# Nanobody mutations against (S)-2-haloacid dehalogenase 4A

Target, (S)-2-haloacid dehalogenase 4A from Pseudomonadota: MAEPRLAPAGSVAGQRGGLARLKAGHIIATLSNGNTSLLLNMAKYAGLPWDAILGAEAAQAYKPMPQAYLRTAELLDLPPERICLVAAHNGDLAAARRCGFKTAFITRPREFGPNQQTDLLAEQDWDWVARDLVELAGILGC

Starting nanobody, numbered sequentially along the chain: EVQLVESGGGLVQAGGSLRLSCVASGITISSHQMAWYRQPPGNERDWVATIKGDRTAYADSVKGRFTVSRDNAKNTLYLQMNSLEPEDTATYYCWDYNKGIWGQGTLVTVSS

All structures and changes in binding were computational predictions, and none was checked by experiment.

## K99→R

The first candidate carried K99→R in CDR3, where the lysine only grazed target L121. Predicted affinity was essentially unchanged, and the starting design remained the reference. Arginine kept the same marginal contact, suggesting that the shape of this positive side chain mattered little.

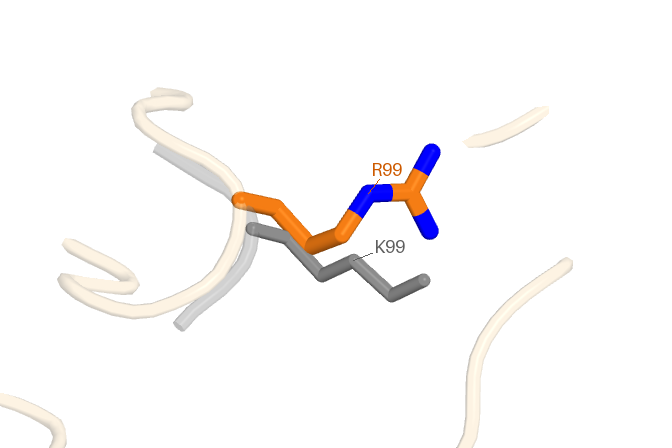
K99→R is shown with the old side chain in gray and the new one in orange; target residues, blue in the close-ups, are too distant to appear here. Throughout, dashed lines are the polar contacts of just the one model drawn; only those that persist from model to model count as bonds in the text.

## Q33→H

Q33 in CDR1 lay against target V129 and hydrogen-bonded to its backbone. The candidate with histidine underperformed in silico and was dropped. It could not be placed reliably on the target, so its contacts were unknown. A shorter, rigid ring may have been unable to reproduce the hydrogen bond from the glutamine amide to this strand.

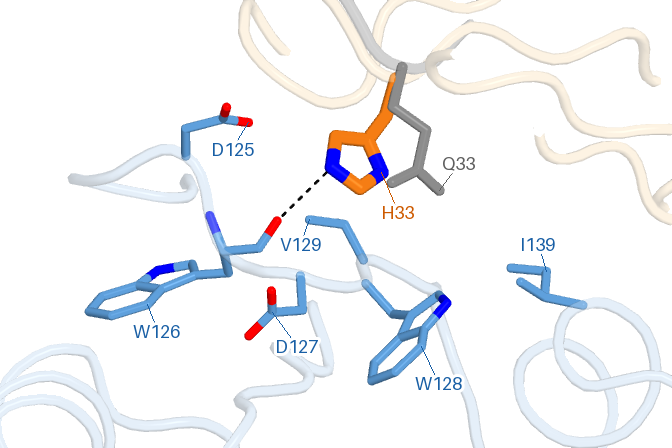
Q33→H is shown with target residues D125 to V129 and I139.

## K52→S

In CDR2, K52 formed a salt bridge with target D125 and hydrogen bonds to the backbone of target W126 and D127. Predicted affinity fell with serine, and lysine was retained. No dependable model of the complex emerged, but serine presumably lacked both the charge and the reach to engage this acidic loop.

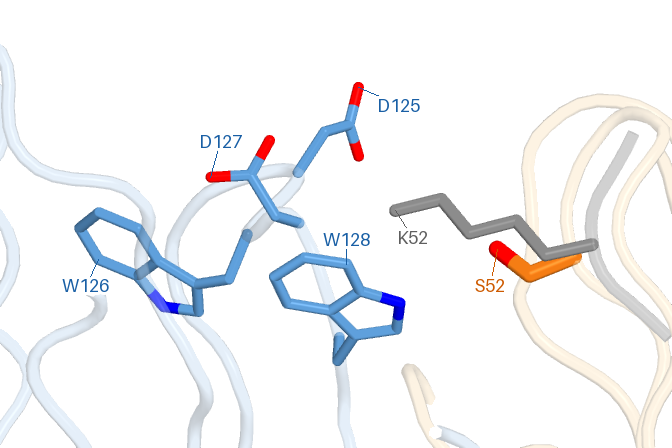
K52→S is shown with target D125, W126, D127 and W128.

## T50→M

This mutation replaced a CDR2 threonine that rested against I139 in a target helix. The candidate outperformed the reference in silico and took its place. Methionine contacted the same isoleucine, so no new partner accounted for the gain. Its longer, flexible, nonpolar side chain probably fitted the hydrophobic surface more closely.

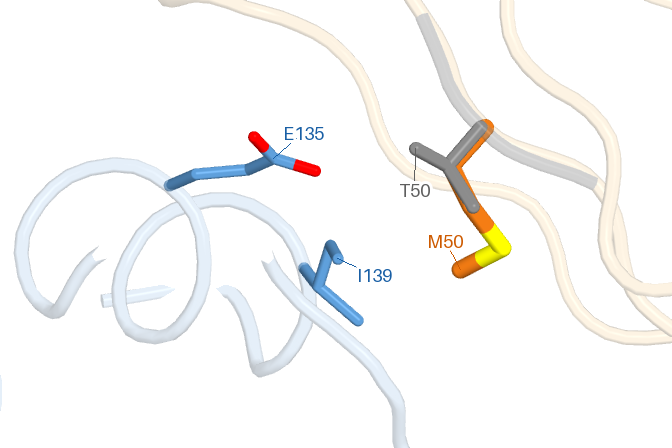
T50→M is shown with target E135 and I139.

## N98→D

N98 in CDR3 made only slight contact with target L121. With aspartate, the candidate performed on a par with the T50→M reference in silico and was not adopted. The slight contact persisted, and a negative charge on a side chain of this size appeared to be neither useful nor costly.

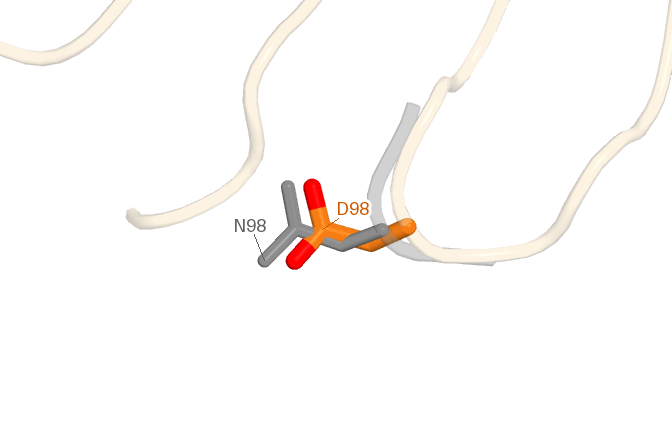
N98→D is shown with no target residue near enough to be drawn.

## Q33→M

Methionine was substituted for Q33, the binder residue that lay against target V129 and hydrogen-bonded to its backbone. Predicted affinity fell sharply, and the mutation was discarded. The binding geometry was too uncertain to assign contacts. Methionine approximates glutamine in length but lacks its amide, so this result and the histidine result both pointed to a need for a precisely placed polar group.

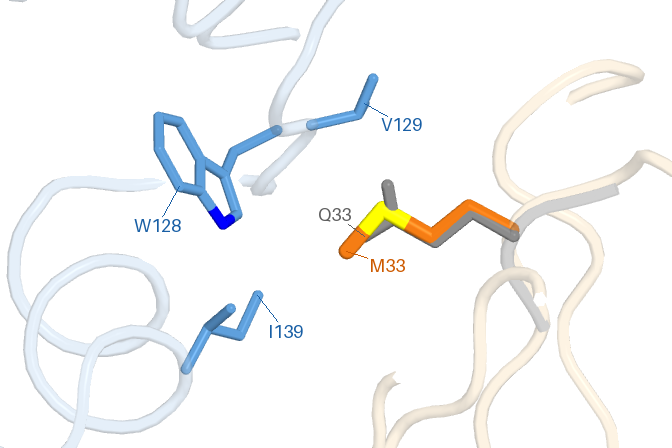
Q33→M is shown with target W128, V129 and I139.

## K52→V

In the reference, binder K52 paired with target D125 and hydrogen-bonded to the backbone of target W126. The valine candidate underperformed in silico by a wide margin, leaving the reference unchanged. It yielded no trustworthy arrangement on the target. Like serine, valine is short and uncharged, and its wholly nonpolar side chain may have suited the polar loop even less.

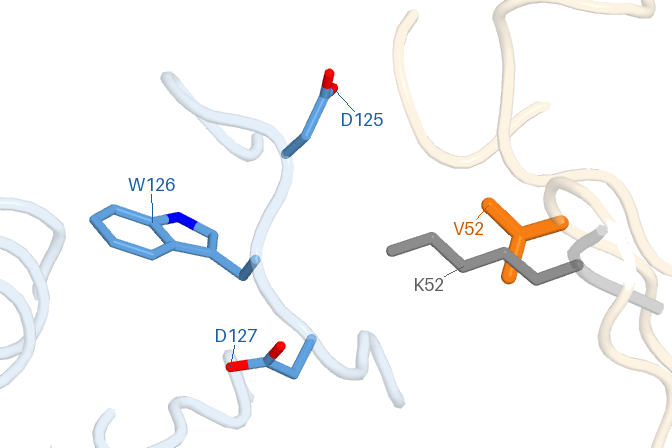
K52→V is shown with target D125, W126 and D127.

## G100→L

G100→L added a bulky side chain to a CDR3 position that had only brushed target L121. Predicted affinity held about level, so glycine was kept. Leucine did settle against target T107 and L121, but the extra contact brought no evident benefit. Any gain from burying it may have been offset by the loss of glycine's backbone freedom.

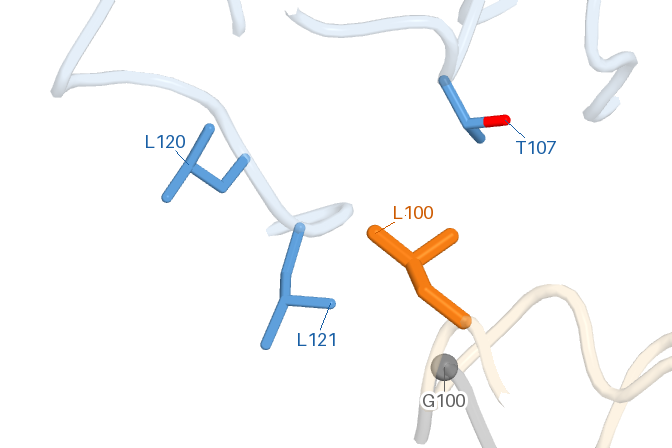
G100→L is shown with target T107, L120 and L121.

## N98→R

Binder N98, which lightly touched target L121, was changed to arginine. Predicted affinity rose, and the T50→M/N98→R candidate became the reference. The arginine reached toward target A122 and D125, although both contacts were faint and did not fully explain the gain. A long, positive side chain may have been attracted to the acidic loop. Because aspartate had carried no penalty here, reach probably mattered along with charge.

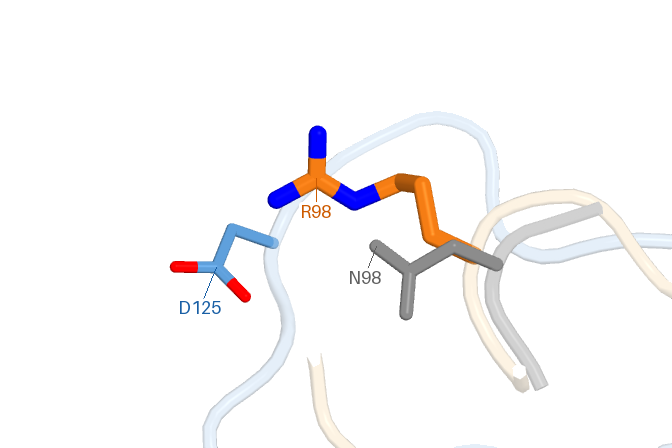
N98→R is shown with target D125.

## A57→D

The small side chain of A57 in CDR2 sat against target I139. Aspartate caused a large fall in predicted affinity and was rejected. The complex could not be modelled with confidence. A likely explanation was that a carboxylate pressed against isoleucine would give up its surrounding water without gaining a polar partner, though the added bulk may also have interfered.

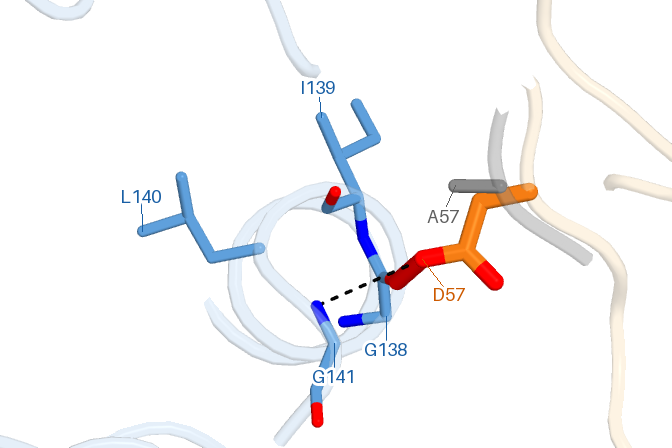
A57→D is shown with target G138, I139, L140 and G141.

## Y58→Q

Y58 in CDR2 had no consistent contact with the target. Its replacement by glutamine left predicted affinity about where it was, and the reference stood. Glutamine just reached target G138, which suggested a peripheral position with little need for an aromatic ring.

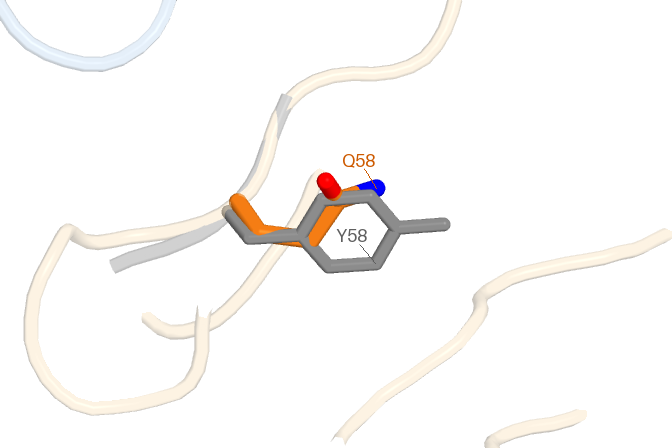
Y58→Q is shown with no target residue within drawing range.

## I29→V

I29→V shortened a CDR1 side chain that did not regularly touch the target. The candidate roughly matched the reference in silico and was not carried forward. Valine also stayed clear of the target. Elsewhere, binder W95 gained contact with target R131, binder Y97 with target A130, and binder R98 hydrogen-bonded to the backbone of target A122. These may have been minor shifts in the model, as they produced no net advantage.

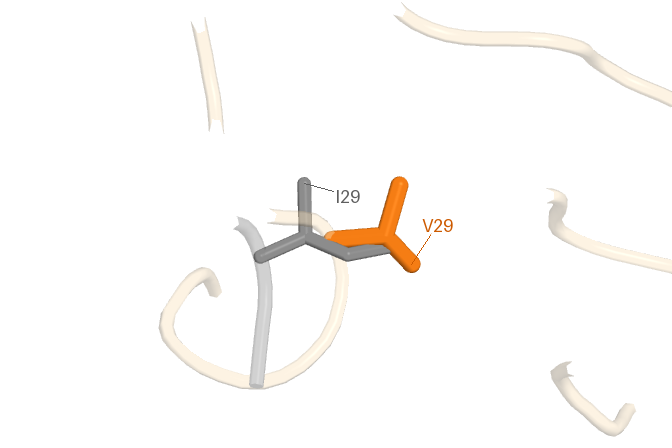
I29→V is shown with no target residue close by.

## M50→V

Valine replaced the binder methionine that lay against target I139. This candidate underperformed in silico, so M50 stayed. Valine still contacted I139, while binder R98 gained a hydrogen bond to the backbone of target A122 and a contact with target Q124, evidently without making up the loss. Valine and threonine are both short and β-branched, and both trailed methionine. The position therefore seemed to reward length and flexibility beyond hydrophobicity alone.

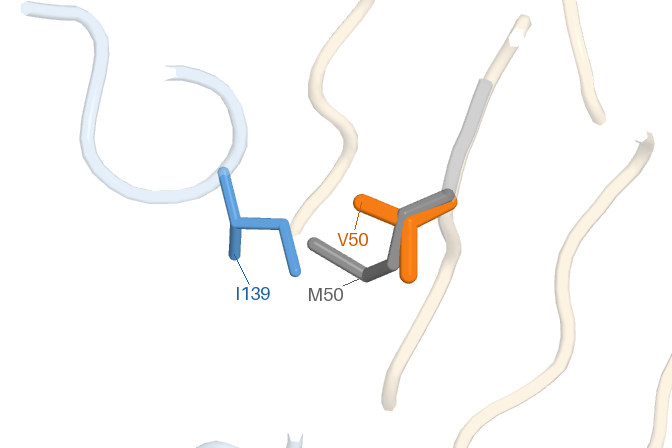
M50→V is shown with target I139.

## R55→G/R98→Y

This candidate combined two mutations. R55 in CDR2 had rested on target W128 and hydrogen-bonded to the backbone of target D127, while R98 in CDR3 had skimmed target A122 and D125. Predicted affinity fell, and neither mutation was kept.

G55 had no stable contact with the target, and Y98 made only glancing ones with target L121, A122 and Q124. Binder Y97 gained contact with target A130. Uncovering W128 and removing positive charge near the acidic loop were both plausible causes of the fall, but the two mutations were not tested separately.

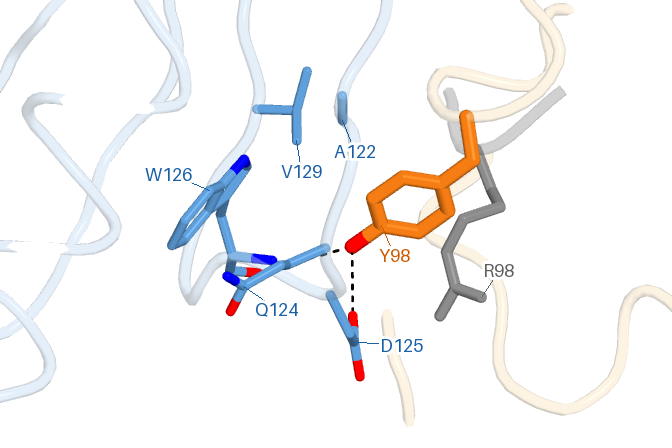
R98→Y is shown with target A122, Q124, D125, W126 and V129.

## S31→L/R55→Y

S31 in CDR1 had no lasting contact with the target, whereas binder R55 lay on target W128 and hydrogen-bonded to the backbone of target D127. With leucine and tyrosine at these respective positions, the candidate strongly outperformed the reference in silico and replaced it.

L31 likewise remained off the target. Y55 gave up the bond to D127, but lay against both target W128 and I139 and hydrogen-bonded to the backbone of I139. Binder R98 also gained contact with target Q124. An aromatic ring with a polar tip plausibly suited this hydrophobic patch and its exposed backbone. Without either single mutant, however, the gain could be credited only to the pair.

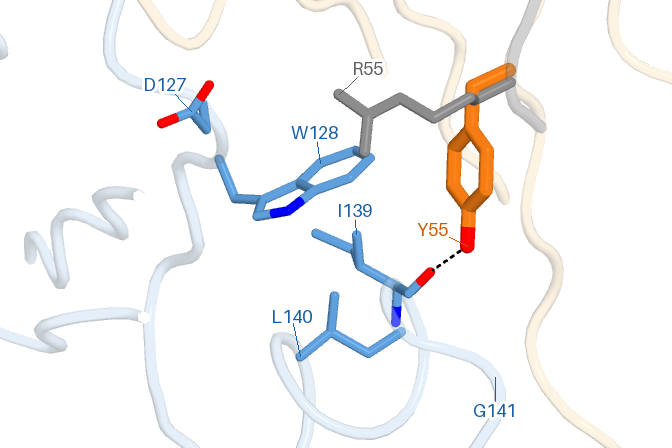
R55→Y is shown with target D127, W128, I139, L140 and G141.

## Final design

The best design carried S31→L/T50→M/R55→Y/N98→R: EVQLVESGGGLVQAGGSLRLSCVASGITISLHQMAWYRQPPGNERDWVAMIKGDYTAYADSVKGRFTVSRDNAKNTLYLQMNSLEPEDTATYYCWDYRKGIWGQGTLVTVSS

Its predicted affinity was far above that of the starting nanobody, and its interface was modelled with moderate confidence. In this model, binder M50 contacted target W128 as well as I139, and binder R98 lay against target Q124 and hydrogen-bonded to the backbone of target E123.

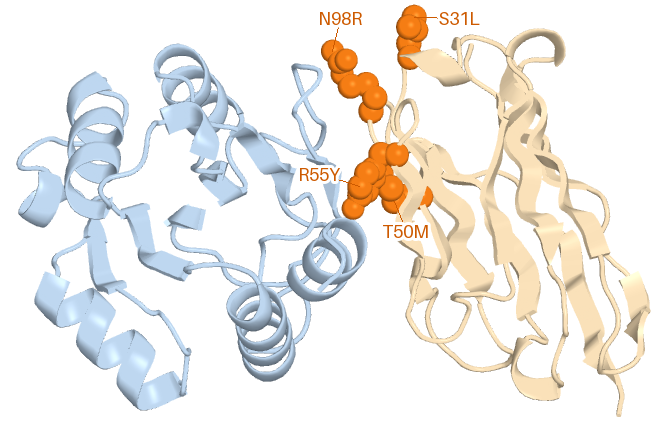
The final complex is shown with the target in pale blue, the binder in pale orange and the side chains that differ from the start as orange spheres.

## What the target favored in a binder

The predictions favored nonpolar coverage of target W128 and I139. This came from a long, flexible methionine at binder position 50, a small alanine at 57 and a tyrosine at 55, the last supported only in combination with L31. Short, branched residues at 50 were less favorable, and aspartate at 57 was strongly disfavored.

Beside this patch, the predictions favored specific polar groups: the amide of binder Q33 for the backbone of target V129, and the long, positive K52 for target D125 and the adjoining backbone. Every replacement tried at these two positions lowered predicted affinity, the nonpolar ones most. Arginine was preferred at binder position 98, near the same acidic loop.

Binder Y37, W47, Y97 and W102 completed the modelled interface with aromatic contacts spanning target V129 to R131, E135, G138 and I139, and both tyrosines hydrogen-bonded to E135. These residues were never mutated, so their importance was inferred from contacts alone. The mutations tried at binder positions 29, 58, 99 and 100 made little predicted difference, even when they added contacts.